# Nanobody substitutions at the helix–strand surface of a BolA protein

A tyrosine, flanked by isoleucines on a β-strand, marked the binding site on the target, a BolA family transcriptional regulator from unclassified Alphaproteobacteria. The site also included a neighbouring helix and the C-terminal tail. All structures and binding outcomes here came from computation, not measurement.

Target sequence: MSLRERIISILTKELTPIYINVVDFSEKHRGHAGYGEKGESHFDVVVVSDRFSGKSRVERQKLVYGFLAEEMKTQIHALTLKTLTVEEADKRQLFQ

Starting nanobody: QVQLVESGGGSVQAGGSLRLSCAASGKLSDIDTIGWFRQAPGKEREGVAALLRITDSTYYADSVKGRFTVSLDNAKNTVYLQMNSLKPEDTALYYCAALLNYWAGPLRPSLVDYWGQGTQVTVSA

Predicted starting complex, target first:
């Protein structure tokens, strides 16, 4: 099971999202010579869940980082999060 | 690239059953969702059922819940739609669909990255 698949599995279990998107962006760092950026795991995550209702942006990020605590410690180098309720995702027309 | 090939469509009397198959081939590693849409004459495509490959989580449209079951055979990379207690309003062209890099339970056609060719299901009264 890849790290991407593990992130999907954990977040699906804990948040029962109606939408989750996990993209490995490690290849985006190949454009600059002199960086030792190869082999690092950089993930962009979008999660839509009503488990976020009533929570601030900081609270939502803290919740997700908590679910991924072990992976953040050992495998994930950088994690970019977008954490939305169903209503917020509808207003952004994510599901059109 | 991903190819999706549907089979199993046909004609059946109301109350009958059919099983649709969707064989997936190509680069499947980033396909998170495989699902089924249908399109009746004069109507828009609508999502019917979806399956998350990694956890086998499923979604069903209310109109088919309890009658249709989506399942996956990982060894064959084939998704099935078992359709029981069929009704005339289930008559439609049924499409297999794949979503790259994401899960979305409530399916929308705009979220689909790869479509199959479609297989016709006809349910007579």
């Amino acid at each position: 099971m890849s790290l991407r698949e593990r992130i999907i599995s954990i977040l699906t279990k804990e948040l029962t999202p109606i939408y989750i998107n996990v993209v490995d962006f490690s290849e985006k760092h190949r454009g600059h010579a002199g960086y030792g950026e190869k082999g690092e795991s950089h993930f962009d995550v979008v999660v839509v869940s009503d488990r976020f209702s009533g929570k601030s942006r900081v609270e939502r990020q803290k919740l997700v980082y908590g679910f991924l605590a072990e992976e953040m410690k050992t495998q994930i180098h950088a994690l970019t999060l977008k954490t939305l309720t169903v209503e917020e995702a509808d207003k952004r027309q994510l599901f059109q | 690239q991903v190819q999706l090939v549907e089979s199993g469509g046909g004609s059946v009397q109301a109350g009958g059953s059919l099983r649709l198959s969707c064989a997936a081939s190509g680069k499947l590693s980033d396909i998170d969702t495989i699902g089924w849409f249908r399109q009746a004459p004069g109507k828009e495509r609508e999502g019917v059922a979806a399956l998350l490959r990694i956890t086998d989580s499923t979604y069903y449209a209310d109109s088919v819940k309890g009658r249709f079951t989506v399942s996956l055979d990982n060894a064959k990379n084939t998704v099935y739609l078992q359709m029981n207690s069929l009704k005339p309003e289930d008559t439609a062209l049924y499409y297999c669909a794949a979503l790259l890099n994401y899960w979305a339970g409530p399916l929308r056609p705009s979220l689909v990255d790869y479509w199959g060719q479609g297989t016709q299901v006809t349910v007579s009264a």

Residues were numbered sequentially along each chain, not by an antibody scheme. Each mutant was compared with the working design, the best up to that point.

## 1. W103L

Binder Trp103, in CDR3, hydrogen-bonded to the backbone of target Pro17, paired backbones with Ile20 and rested against its side chain. In the W103L mutant, the predicted interaction was greatly weakened. No reliable placement emerged. Leucine lacks the indole's broad face and NH donor, and either may have mattered.

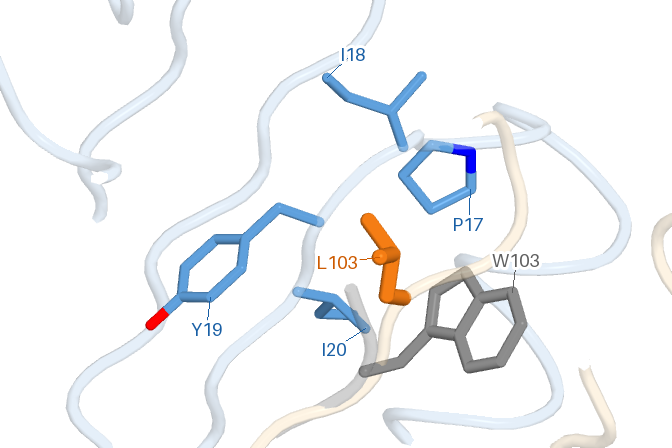
W103L near target Pro17 to Ile20, with the old side chain gray, the new one orange and target residues blue. These views use one predicted model apiece and draw its polar contacts as dashes; the text follows the consensus of the predictions, so the two can differ.

## 2. G105Y

Binder Gly105, in CDR3, formed a backbone hydrogen bond with target Ile18. For this binder, G105Y was predicted to hinder binding severely. The complex could not be modelled with confidence. A large ring may not have fitted where the backbones met.

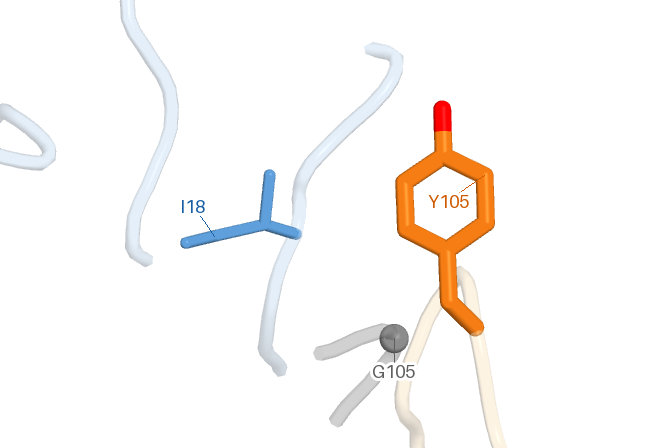
G105Y beside target Ile18.

## 3. Y102D

Binder Tyr102, in CDR3, lay against target Tyr19 and Asn21. The Y102D mutant was expected to bind far more weakly than the working design. Its position on the target was uncertain. A short, charged side chain probably could not replace the ring's packing.

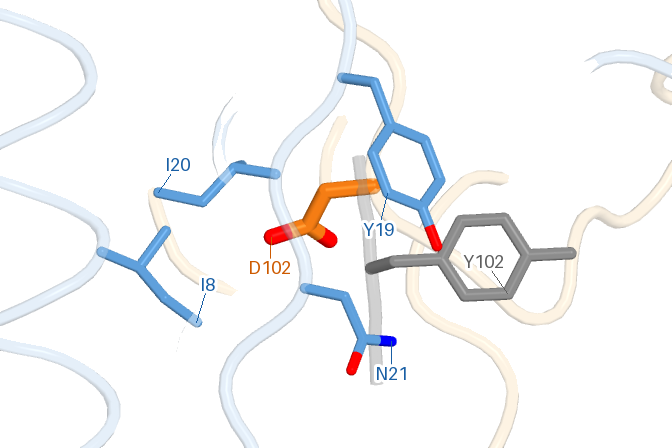
Y102D with target Ile8, Tyr19, Ile20 and Asn21.

## 4. G105N

G105N put a smaller, polar residue at the glycine that bonded to target Ile18. This mutant probably bound much worse, according to the prediction. It too lacked a dependable pose. The results for both asparagine and tyrosine suggested that the loop needed glycine's small size or backbone freedom.

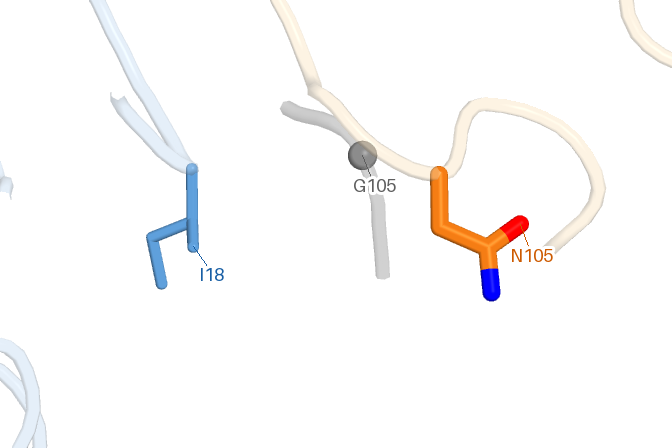
G105N next to target Ile18.

## 5. I54N

Binder Ile54, in CDR2, contacted Glu5 and Ile8 on the target helix. In the I54N mutant, the modelled interaction was weakened. No binding geometry was firmly established. A polar amide was presumably a poor partner for the hydrocarbon surface of Ile8.

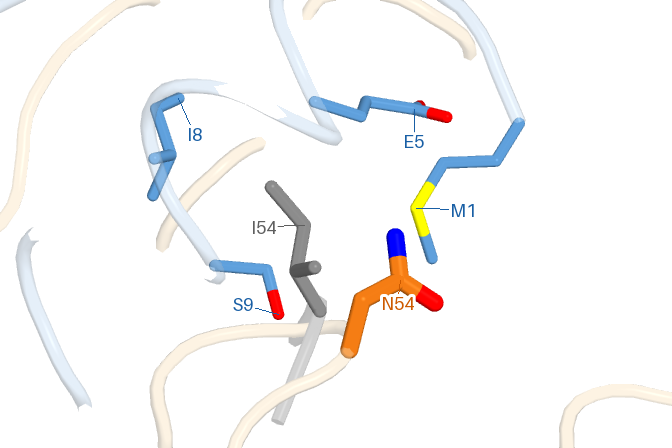
I54N with target Met1, Glu5, Ile8 and Ser9.

## 6. L111G

Binder Leu111, in CDR3, only grazed target Leu94. L111G was predicted to hinder binding. The mutant's placement was unreliable, and so slight a contact hardly explained the loss. The leucine may have helped hold the loop in shape.

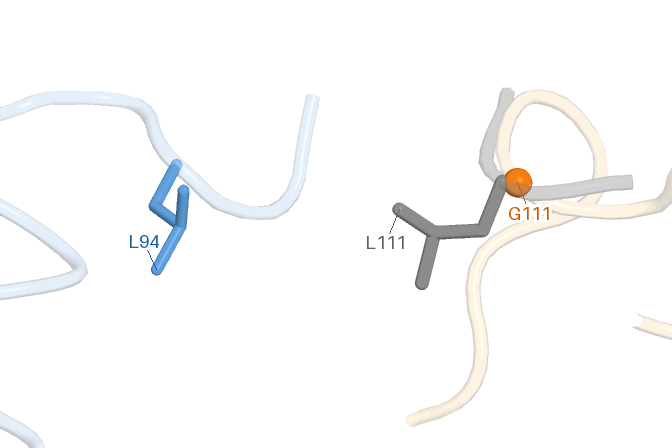
L111G near target Leu94.

## 7. P106I

Binder Pro106, in CDR3, made marginal contact with target Ile18. The P106I mutant was expected to bind about as tightly as the working design, and was not kept. The isoleucine reached target Ile18 and Phe95, but binder Ser110 lost its hydrogen bond to the backbone of target Gln96. Gain and loss may have cancelled.

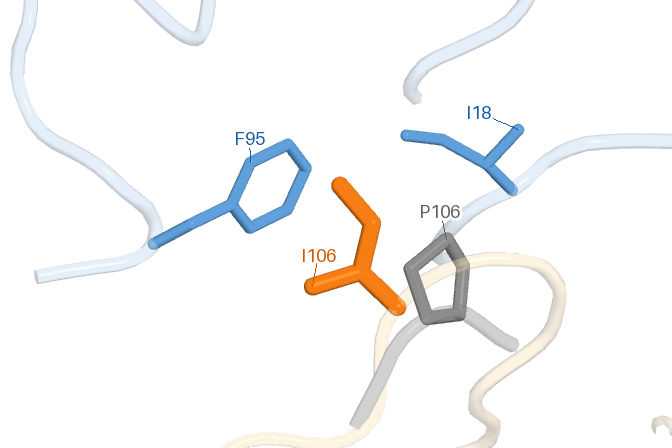
P106I with target Ile18 and Phe95.

## 8. N101G

Binder Asn101, in CDR3, made a backbone hydrogen bond to target Asn21. By prediction, the N101G mutant probably bound worse. Its pose remained unresolved. Glycine retains the backbone groups, so added flexibility or lost side-chain bulk was the likelier cause.

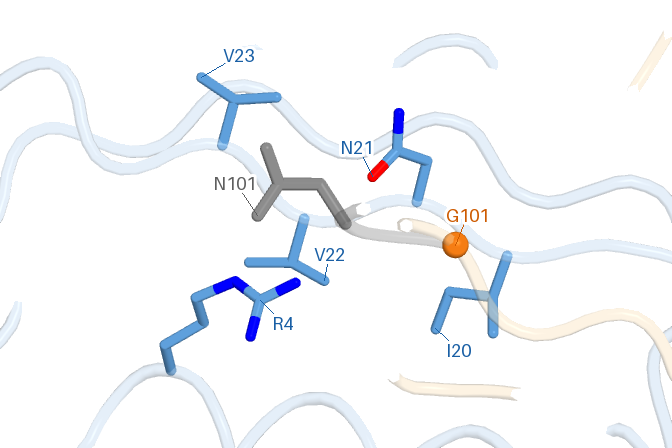
N101G with target Arg4 and Ile20 to Val23.

## 9. A104L

Binder Ala104, in CDR3, brushed target Ile18 and Tyr19. In the A104L mutant, the computed interaction was sharply weakened. No trustworthy complex was obtained. Lying between residues bonded to the target strand, this position may have had no room for leucine.

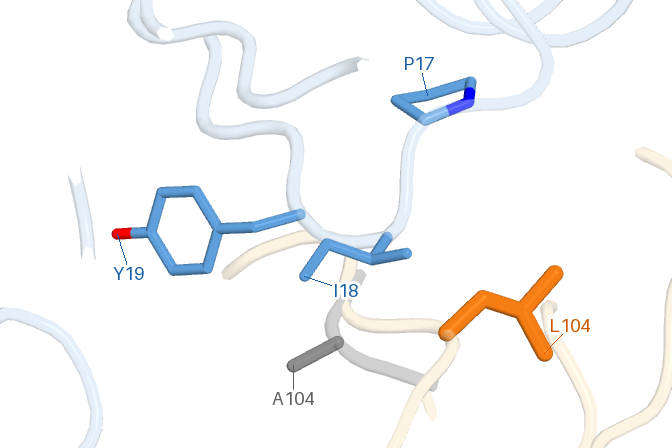
A104L, laid onto the earlier design's pose, with target Pro17, Ile18 and Tyr19.

## 10. W103R

W103R replaced the tryptophan that engaged target Pro17 and Ile20. The substitution was predicted to hinder binding, though less than leucine had. The arrangement of the complex was again doubtful. Arginine's length and hydrogen-bond donors may have partly compensated, but neither replacement offered an aromatic face.

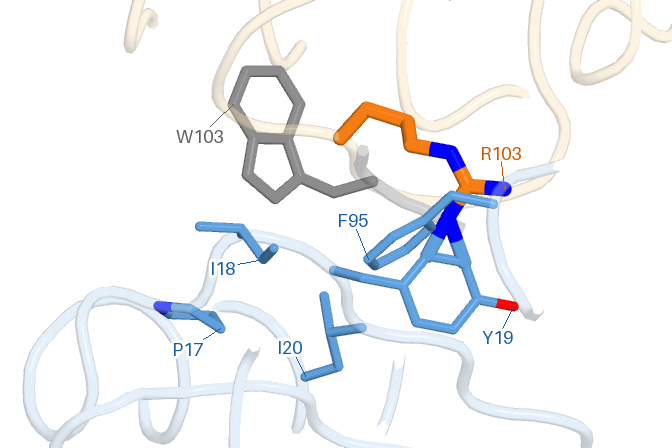
W103R with target Pro17 to Ile20 and Phe95.

## 11. P106Y

P106Y placed a ring at the proline that skimmed target Ile18. The mutant was expected to bind about as tightly as the working design, which remained the starting sequence. The tyrosine lay against target Ile18 and Phe95 and hydrogen-bonded to Asp90, while binder Ser110 again lost its bond to target Gln96. As with isoleucine, extra contact brought no net gain.

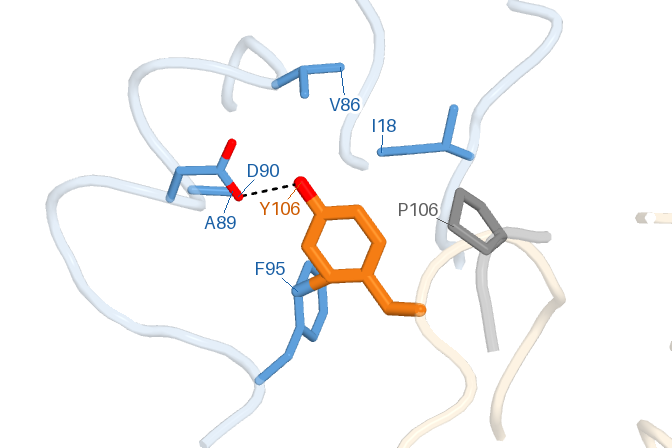
P106Y with target Ile18, Val86, Ala89, Asp90 and Phe95.

## 12. I54V

I54V removed a methylene from the binder residue facing target Glu5 and Ile8. In the prediction, this mutant probably bound far better, and it became the working design.

Valine kept those contacts and added target Ser9. Binder Thr55 and Tyr102 now reached target Thr12, and binder Asn101 reached Tyr19. Binder Arg108 stopped packing against target Phe95, and Ser110 lost its bond to Gln96. A smaller side chain that, unlike asparagine, stayed nonpolar may have let the nanobody seat differently against helix and strand.

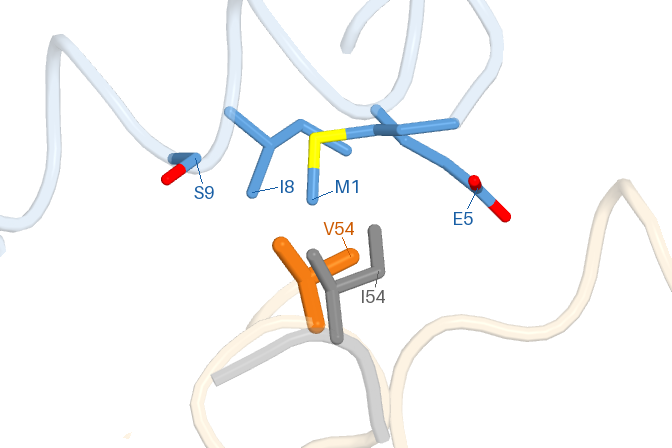
I54V with target Met1, Glu5, Ile8 and Ser9.

## 13. L100N

Binder Leu100, in CDR3, had only glancing contact with target Arg4. In the L100N mutant, the predicted interaction was strengthened, and the substitution was carried forward alongside I54V. Asparagine came only marginally into contact with target Arg4 and Asn21, so the contacts did not explain the gain.

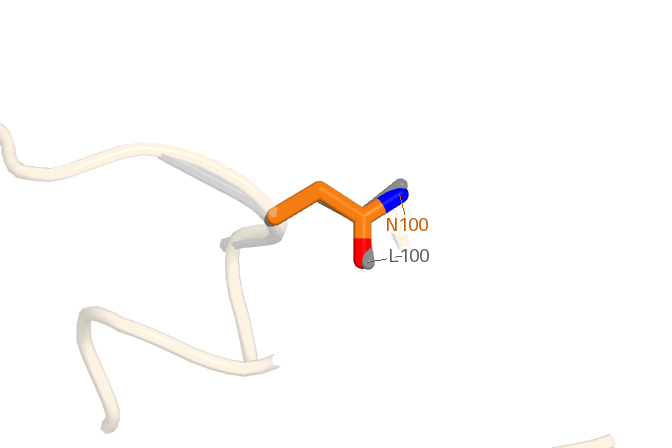
L100N, with no target residue close enough to be drawn.

## 14. N101V

In the working design, binder Asn101 now lay against target Tyr19 and Asn21 and hydrogen-bonded to the latter. N101V was predicted to help binding and was retained. Valine kept the packing without that bond, and binder Ser110 gained a hydrogen bond to the backbone of target Phe95. A β-branched residue favors an extended backbone and may have steadied the loop, consistent with the earlier loss on introducing glycine.

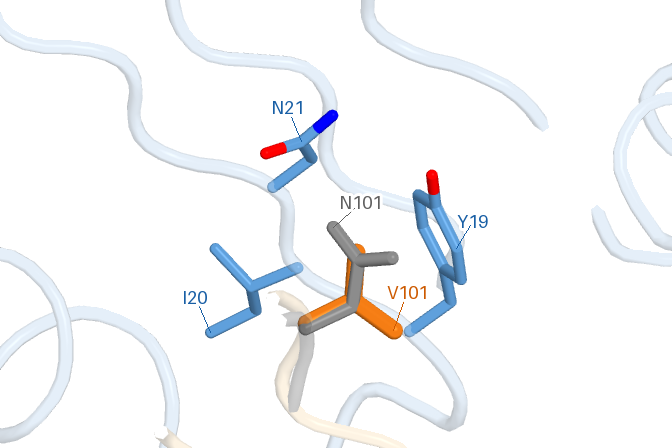
N101V with target Tyr19, Ile20 and Asn21.

## 15. D30S

Binder Asp30, in CDR1, formed a salt bridge with target Arg4. The D30S mutant was expected to bind about as tightly as the working design, and was not adopted. A backbone hydrogen bond to Arg4 replaced the salt bridge. The charge may have been dispensable because binder Asp32 also paired with this arginine.

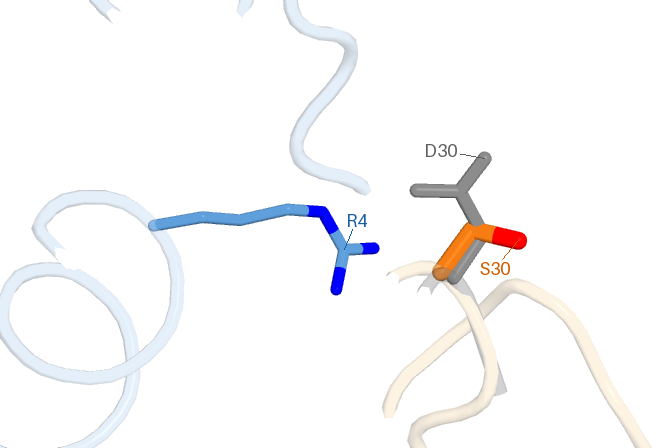
D30S beside target Arg4.

## 16. Y102N

By this stage, binder Tyr102 contacted target Thr12 and the stretch from Pro17 to Ile20, and paired backbones with Ile20. As modelled, the Y102N mutant probably bound far worse. Asparagine kept only the backbone bond and packing with Ile20, and binder Asp30 lost its salt bridge to target Arg4. Together with Y102D, this suggested that a small polar residue could not fill the ring's place.

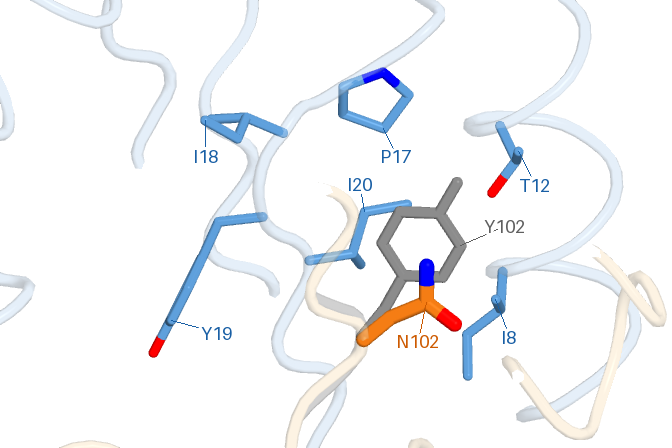
Y102N with target Ile8, Thr12 and Pro17 to Ile20.

## The final design

The best design combined I54V, L100N and N101V. It was predicted to bind far better than the starting nanobody, with a confidently modelled interface.

Final nanobody: QVQLVESGGGSVQAGGSLRLSCAASGKLSDIDTIGWFRQAPGKEREGVAALLRVTDSTYYADSVKGRFTVSLDNAKNTVYLQMNSLKPEDTALYYCAALNVYWAGPLRPSLVDYWGQGTQVTVSA

Its CDR3 had shifted register along the target strand. Binder Tyr102 and Ala104 now paired backbones with target Ile20 and Ile18, roles first held by Trp103 and Gly105. Binder Trp103 instead lay against target Ile18, Tyr19 and Phe95.

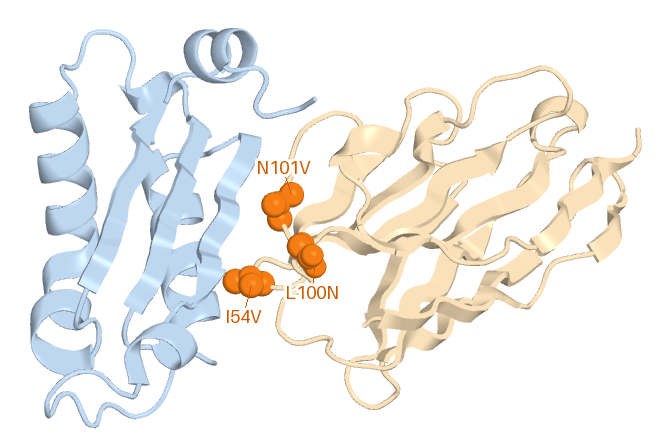
The final complex, with the target pale blue, the binder pale orange and side chains differing from the start as orange spheres.

## What the predictions favored

The target's strand, Ile18 to Asn21, called for backbone pairing supported by side-chain packing from CDR3. The predictions favored valine at binder position 101, aromatic residues at 102 and 103, and small residues at 104 and 105, although positions 103 to 105 were tested only in the starting design. Asparagine was preferred to leucine at 100, for no evident reason.

The target helix favored a compact nonpolar residue, valine, at binder position 54. Target Arg4 was met by CDR1 aspartates, of which Asp30 was replaceable. Near the target's tail, binder Leu111 was worth keeping, whereas enlarging position 106 gave no predicted benefit.

The changes to avoid were loss of either aromatic ring, added bulk at 104 or 105, glycine at 101 or 111, and a polar amide at 54.